# Side-chain changes in an antibody Fv against a KTSC domain

Our target is a KTSC domain-containing protein from the Rhizobium/Agrobacterium group: MPDYLQCREAGEAGWELMRIHLRSKLIDSIEYDEMSFRMTVFMSNGQVREFCEVPVVVIADLCDASSPGNYYMRAIRNRYPAP

Our first template is this Fv, numbered sequentially along each chain: VH: EVQLVQSGAEVKKPGSSVKVSCKASGGSFGSPKISWVRQAPGQGLEWMGGINIIYGITNYAQKFQGRVTITADESTSTAYMELSSLRSEDTAVYYCAREADLDGYYDIWGQGTLVTVSS VL: NFMLTQPHSVSESPGKTVTISCTRSSGSIDDFYVYWYQQRPGSAPTTVIYRNDERPSGVPDRFSGSIDSSSNSASLTISGLKTEDEADYYCQSFDFFGSEEVFGGGTKLTVL

Folding the sequences together gives this model.
């Protein structure tokens, strides 16, 4: 299955949307808005968590993590403000 | 070098509140996250909650939700934990601890504050 | 909600090796980091193992951590025991969906 469900919309306000599905028992997918630095985390239990001021490097690191749940608990939870 | 210095021991009556302070004596906490952990006499460690001092983001253990308030004052490099509606089972040593930013463990602990709740 | 269960006490002679277990009651031990804390009498805790098996600077390499998926447990192993290792030891992990930190009940290590 291709992982590029994320789309780049050329020509619209420089805005790019990324949606990434993770192979994790705990996190199903994330969505990141490069214009607003907003990340949405879709948990496997149906919870949705939103974070502001998230640098793009955090998205890359979460996607590269061997354990996305541990990365989330260490590096995302209580580190970025919610809307 | 950072040290966490907590306020002194307190004796409280049931139904009252206590506010414990935790000051970074080196001028800065050096990391954004401070947690509060308590230990009843002869018992184990119990996480109460924490704060990200940069954003004021708090997270509380469900057991203490509604009774605990954690705050911070950046200008004085001081974090606070206030526990209300005190009961005798709240008698404990209360610790503040700094979470090491990169490694995620508690690398610096305050000396502890004994709070005794008795009539 | 889950519990981290530790033996109440363990003892062993100087120079020997001891292992302290930490068993998770629900959810998988593999999904979340385990941390280990040492607390000497009258003192605040200090971290001896983080992220399952890593040591903070200054912690001797005779302290090691491990995970056993089949028993859903973590272990702290202390080799070459010294009398200064006599302390209470706590494991800690995460309740992911509850966003909480959970400590084990603690283990008193006696070095005889």

Every structure and outcome here is a computed prediction, and real binding may differ.

## 1. Light-chain p.Phe32Leu

We begin with light-chain p.Phe32Leu, and the predicted verdict is a greatly improved binder. In CDR-L1, phenylalanine rests against target Leu26. Leucine keeps that contact and adds the target's helical Gly69 and Asn70, although light-chain Asp31 loses its backbone hydrogen bond to Asn70. The smaller side chain probably fits better between loop and helix. This mutant becomes the template.

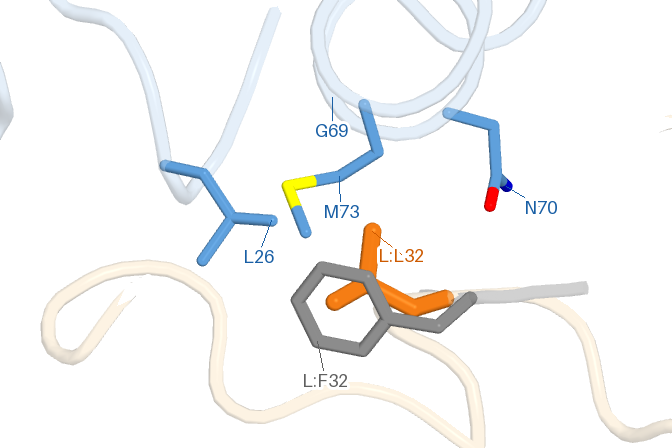
Light-chain p.Phe32Leu, with the old side chain gray, the new one orange, and target Leu26, Gly69, Asn70 and Met73 blue. Dashes in these pictures mark polar contacts in a single prediction; the text counts only contacts that most of the models share.

## 2. Light-chain p.Ser99Asp

If we make light-chain p.Ser99Asp, we expect stronger binding. This CDR-L3 serine only grazes target Arg77, whereas aspartate engages it through a salt bridge and a backbone hydrogen bond. The backbone of light-chain Phe96 also gains a hydrogen bond to target Arg49. Charge pairing plausibly drives the gain, and we carry the change forward.

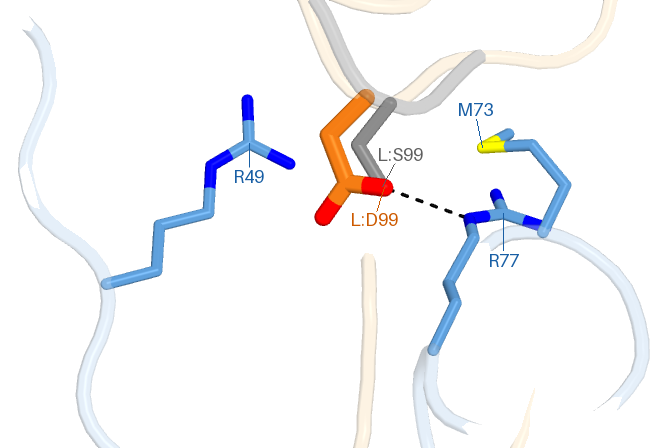
Light-chain p.Ser99Asp with target Arg49, Met73 and Arg77.

## 3. Heavy-chain p.Ile57Leu

In the heavy-chain p.Ile57Leu mutant, modelled binding is about as strong as in the template. The CDR-H2 isoleucine lies along target Asn78, Tyr80 and Pro81, and leucine adds Arg79. This loop seems content with either hydrophobic shape, so we keep isoleucine.

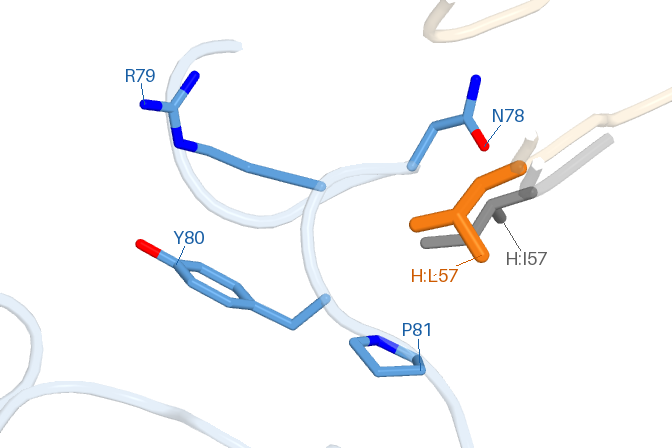
Heavy-chain p.Ile57Leu beside target Asn78, Arg79, Tyr80 and Pro81.

## 4. Light-chain p.Phe97Thr

For light-chain p.Phe97Thr, the computed verdict is an impaired binder. Threonine preserves this CDR-L3 position's backbone hydrogen bonds to target Gln47 and Arg49, and its contacts with Met43 and Asn45. But it falls short of target Leu26, and that lost hydrophobic contact is the likely cost. Phenylalanine stays.

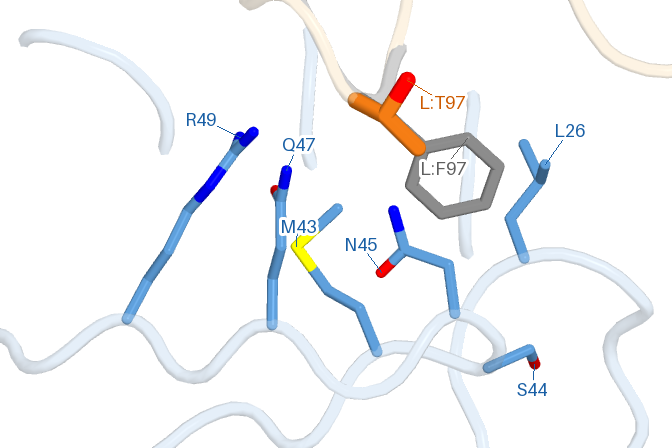
Light-chain p.Phe97Thr with target Leu26, Met43, Asn45, Gln47 and Arg49.

## 5. Light-chain p.Leu32Ile

If we introduce light-chain p.Leu32Ile, the Fv is predicted to bind far less strongly. Leucine nestles against target Leu26, Gly69 and Asn70, while isoleucine merely brushes Asn70. These side chains are isomers, so shape is the natural suspect: branching next to the backbone may spoil the fit. We keep leucine.

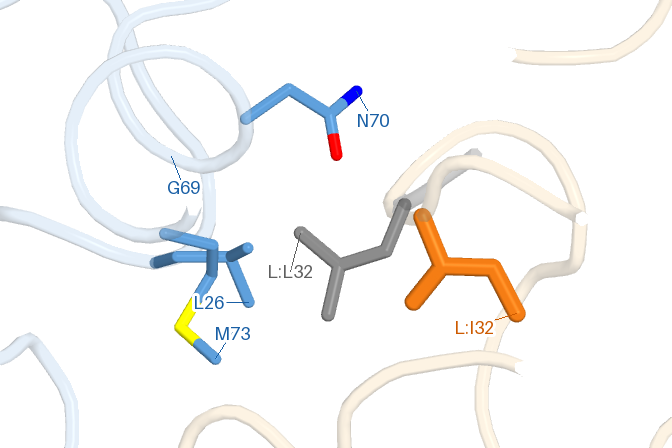
Light-chain p.Leu32Ile with target Leu26, Gly69, Asn70 and Met73.

## 6. Light-chain p.Phe94Arg

In the light-chain p.Phe94Arg mutant, predicted binding is weaker than in the template. Both CDR-L3 side chains meet target Met73, but arginine brings a positive charge near target Arg77, and light-chain Phe96 loses its hydrogen bond to target Arg49. These costs apparently outweigh new hydrogen bonds from heavy-chain Lys33 to the target backbone. The template stands.

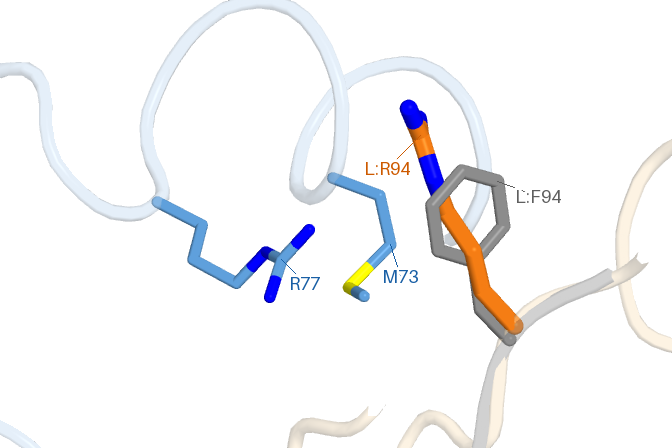
Light-chain p.Phe94Arg beside target Met73 and Arg77.

## 7. Heavy-chain p.Asp101Pro

Next is heavy-chain p.Asp101Pro, and the predicted verdict is a roughly equivalent binder. The CDR-H3 aspartate forms a salt bridge with target Arg79, while proline makes no lasting target contact. That bridge seems to contribute little overall, perhaps because pairing charges means stripping water from them. We leave the template alone.

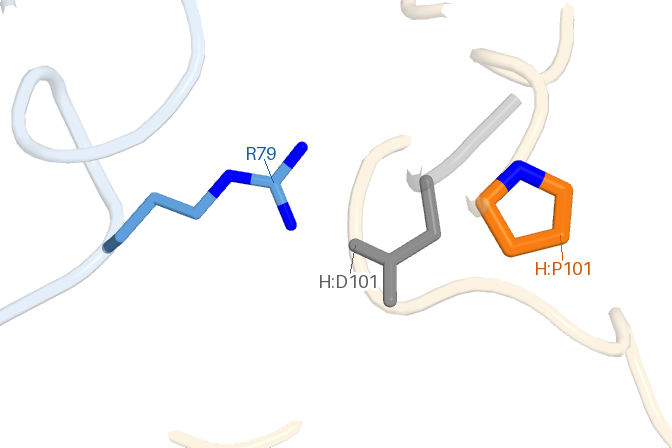
Heavy-chain p.Asp101Pro with target Arg79.

## 8. Heavy-chain p.Tyr55Met and light-chain p.Phe96Thr

If we combine heavy-chain p.Tyr55Met with light-chain p.Phe96Thr, we expect much weaker binding. In CDR-H2, methionine still touches target Pro81 but loses tyrosine's hydrogen bond to Glu53 and its contact with Arg79. In CDR-L3, threonine holds on to target Arg49, Tyr72 and Met73 but gives up Leu26, Ile27, Met43 and Gly69. Uncovering that hydrophobic patch looks costly, yet we cannot divide the blame between the changes. Neither is kept.

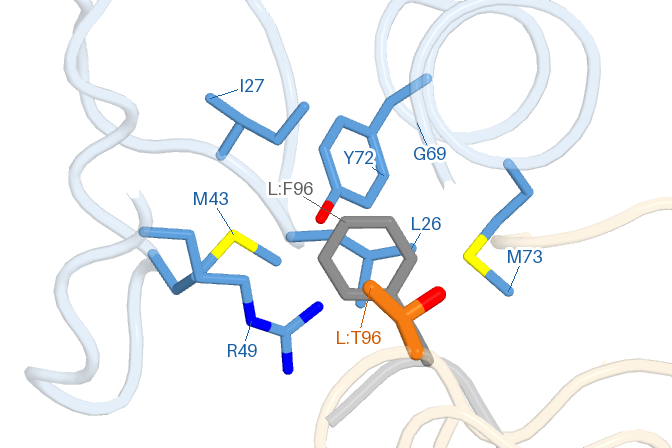
Light-chain p.Phe96Thr with target Leu26, Ile27, Met43, Tyr72 and Met73.

## 9. Heavy-chain p.Asp101Glu

In the heavy-chain p.Asp101Glu mutant, computed binding roughly matches the template's. The longer acid makes the same salt bridge with target Arg79, so extra reach appears to buy nothing. We do not adopt it.

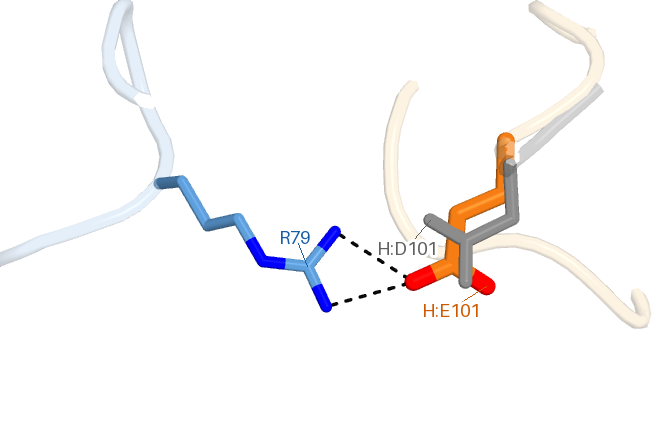
Heavy-chain p.Asp101Glu with target Arg79.

## 10. Heavy-chain p.Lys33Leu and p.Asp101Pro

For heavy-chain p.Lys33Leu with p.Asp101Pro, the modelled verdict is an improved binder. The CDR-H1 lysine donates a hydrogen bond to the backbone of target Arg77, but presses its positive charge close to Arg79. Leucine only skims target Asn78 and Arg79. Proline again gives up the salt bridge to Arg79, and now heavy-chain Glu99 forms one.

Since proline alone made little difference, replacing lysine looks decisive, probably by relieving repulsion, though the changes may cooperate. Both enter the template.

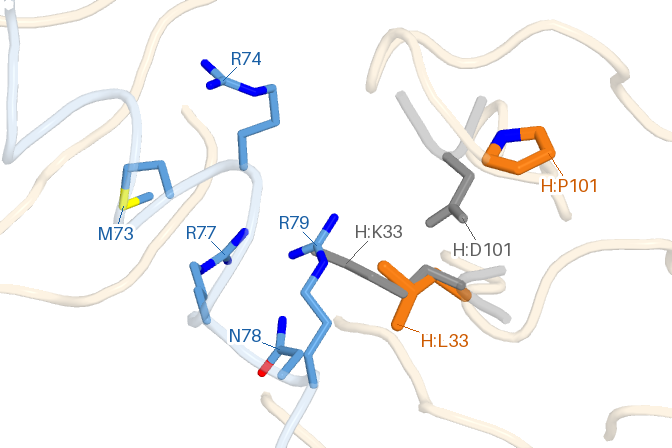
Heavy-chain p.Lys33Leu and p.Asp101Pro with target Arg74, Arg77, Asn78 and Arg79.

## 11. Heavy-chain p.Tyr55Trp and light-chain p.Asp31Leu

If we pair heavy-chain p.Tyr55Trp with light-chain p.Asp31Leu, the Fv is expected to bind about as strongly. Tryptophan lies against target Glu53 and Pro81, trading the hydrogen bond to Glu53 for one to the Arg79 backbone. In CDR-L1, leucine keeps aspartate's contact with target Leu26 and adds Lys25. The changes may each be neutral or may cancel, and we take neither.

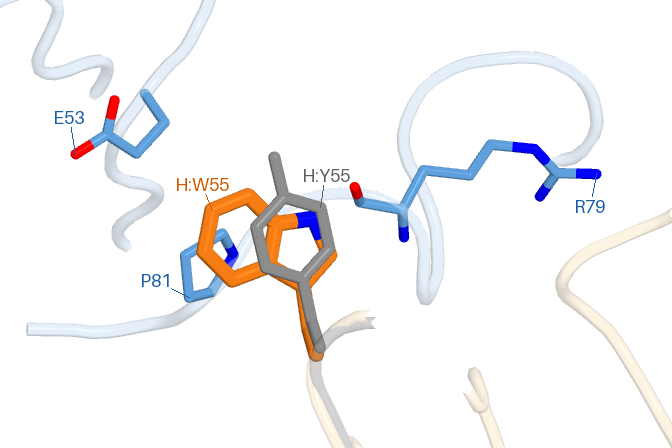
Heavy-chain p.Tyr55Trp beside target Glu53, Arg79 and Pro81.

## 12. Light-chain p.Leu32Thr and p.Asp99Tyr

With light-chain p.Leu32Thr and p.Asp99Tyr, predicted binding is far weaker than in the template. Threonine loses leucine's close fit, only grazing target Asn70 and Met73. Tyrosine touches target Arg49, Tyr72 and Arg77 and hydrogen-bonds to Tyr72, but forfeits aspartate's salt bridge and hydrogen bond to Arg77.

Light-chain Glu101 also loses its bridge to that arginine, and light-chain Phe96 and Phe97 their hydrogen bonds to target Arg49, while heavy-chain Asn59 gains one to target Asn78. Either change could be responsible, and we drop both.

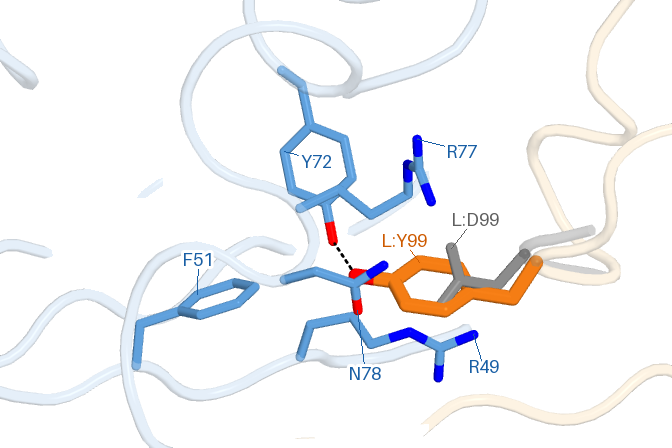
Light-chain p.Asp99Tyr with target Arg49, Phe51, Tyr72, Arg77 and Asn78.

## 13. Light-chain p.Phe96Leu

For light-chain p.Phe96Leu, the computed verdict is a comparable binder. Leucine misses target Ile27 but still covers Leu26, Met43, Gly69, Tyr72 and Met73, and its backbone still bonds to Arg49. Hydrophobic bulk seems sufficient here without an aromatic ring. The template keeps phenylalanine.

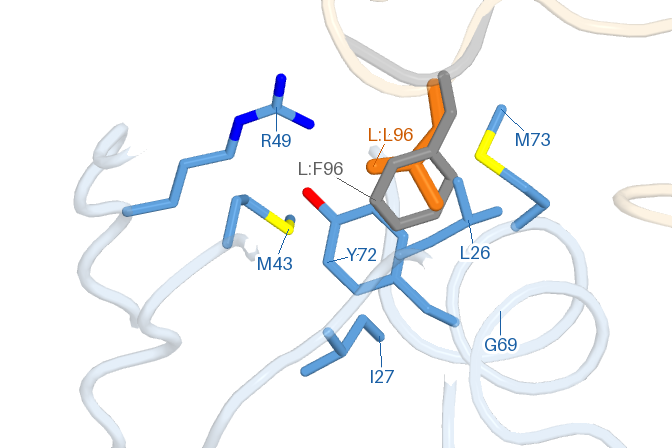
Light-chain p.Phe96Leu with target Leu26, Ile27, Met43, Tyr72 and Met73.

## 14. Light-chain p.Phe94Tyr

If we make light-chain p.Phe94Tyr, we expect about the same binding strength. Either ring leans on target Met73, and the uncharged hydroxyl appears to be tolerated. Light-chain Asp31 gains a salt bridge with target Lys25, without evident benefit. The template is unchanged.

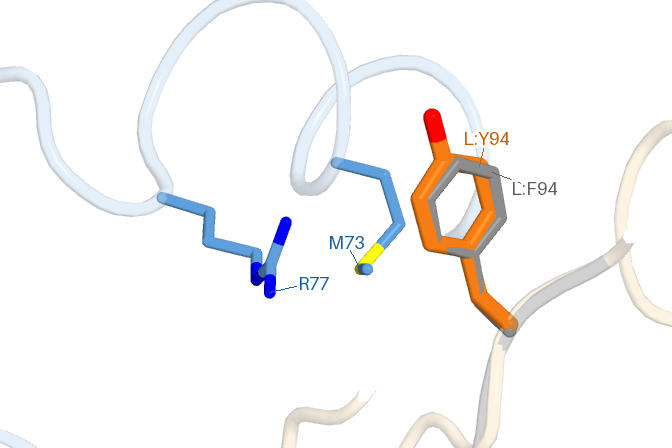
Light-chain p.Phe94Tyr beside target Met73 and Arg77.

## 15. Light-chain p.Phe96Ile

In the light-chain p.Phe96Ile mutant, modelled binding is about level with the template's. Isoleucine lets go of target Ile27 and Gly69 but retains Leu26, Met43, Tyr72, Met73 and the hydrogen bond to Arg49. This site seems more forgiving of shape than light-chain position 32. Again we keep phenylalanine.

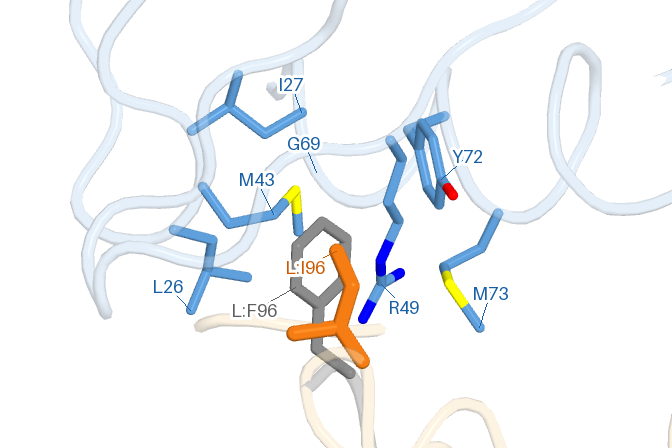
Light-chain p.Phe96Ile with target Leu26, Ile27, Met43, Gly69, Tyr72 and Met73.

## 16. Light-chain p.Leu32Glu and p.Phe96Leu

For light-chain p.Leu32Glu with p.Phe96Leu, the predicted verdict is an impaired binder. Leucine at 96 again loses only target Ile27, and it was tolerated alone, which points to glutamate. The acid makes only glancing contact with target Leu26, Gly69, Asn70 and Met73, and probably suits this largely nonpolar spot poorly. We keep neither change.

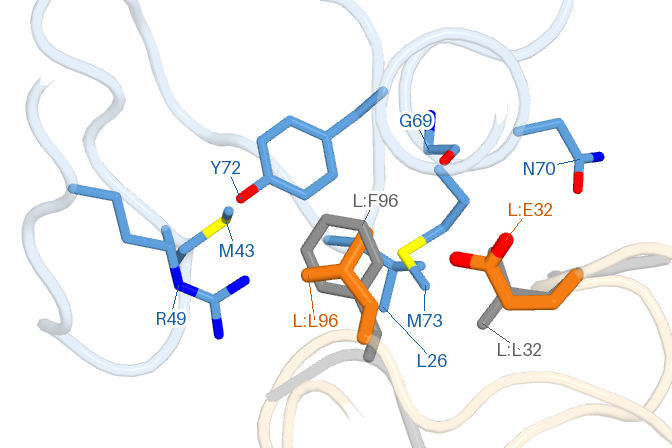
Light-chain p.Leu32Glu and p.Phe96Leu with target Leu26, Met43, Gly69, Asn70 and Met73.

## 17. Light-chain p.Gly98Ala

If we introduce light-chain p.Gly98Ala, the Fv is predicted to bind about as strongly. The CDR-L3 glycine just brushes target Arg49, and alanine has no persistent contact, although light-chain Leu32 now reaches target Met73. The methyl group seems to add little, so glycine stays.

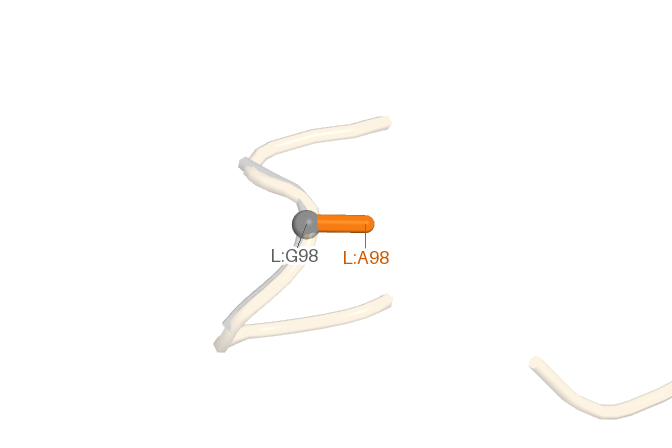
Light-chain p.Gly98Ala, with no target residue near enough to draw.

## What this target wants

Our best design is mutant 10, carrying light-chain p.Phe32Leu and p.Ser99Asp with heavy-chain p.Lys33Leu and p.Asp101Pro. It is predicted to bind far better than the starting Fv, with a confidently modelled interface.

Here is its sequence: VH: EVQLVQSGAEVKKPGSSVKVSCKASGGSFGSPLISWVRQAPGQGLEWMGGINIIYGITNYAQKFQGRVTITADESTSTAYMELSSLRSEDTAVYYCAREAPLDGYYDIWGQGTLVTVSS VL: NFMLTQPHSVSESPGKTVTISCTRSSGSIDDLYVYWYQQRPGSAPTTVIYRNDERPSGVPDRFSGSIDSSSNSASLTISGLKTEDEADYYCQSFDFFGDEEVFGGGTKLTVL

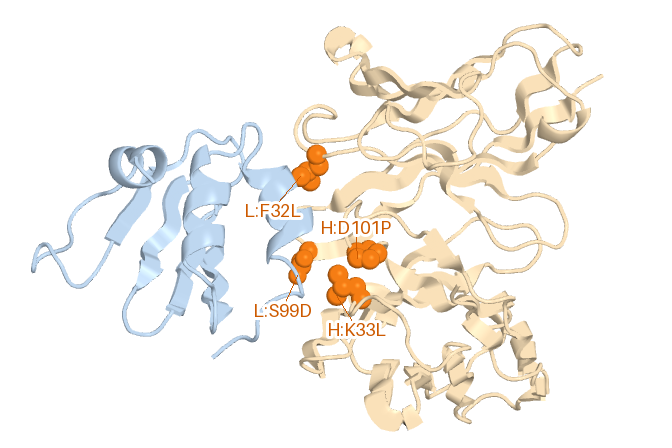
The final complex, with the target pale blue, the binder pale orange and side chains that differ from the start as orange spheres.

The predictions favor well-fitted hydrophobic side chains around target Leu26, Met43 and Met73. On the light chain, that means leucine at 32, phenylalanine at 97, phenylalanine or tyrosine at 94, and phenylalanine, leucine or isoleucine at 96.

Around target Arg77 and Arg79, they favor acidic partners, namely light-chain Asp99 and Glu101 and heavy-chain Glu99, with an uncharged residue at heavy-chain 33. Heavy-chain 101 need not be acidic. Beside target Pro81, they accept an aromatic residue at heavy-chain 55 and isoleucine or leucine at 57.

They argue against positive charges near those arginines, against shortening light-chain 97 until it misses target Leu26, and against disturbing light-chain Leu32, where even an isomer carries a large predicted cost.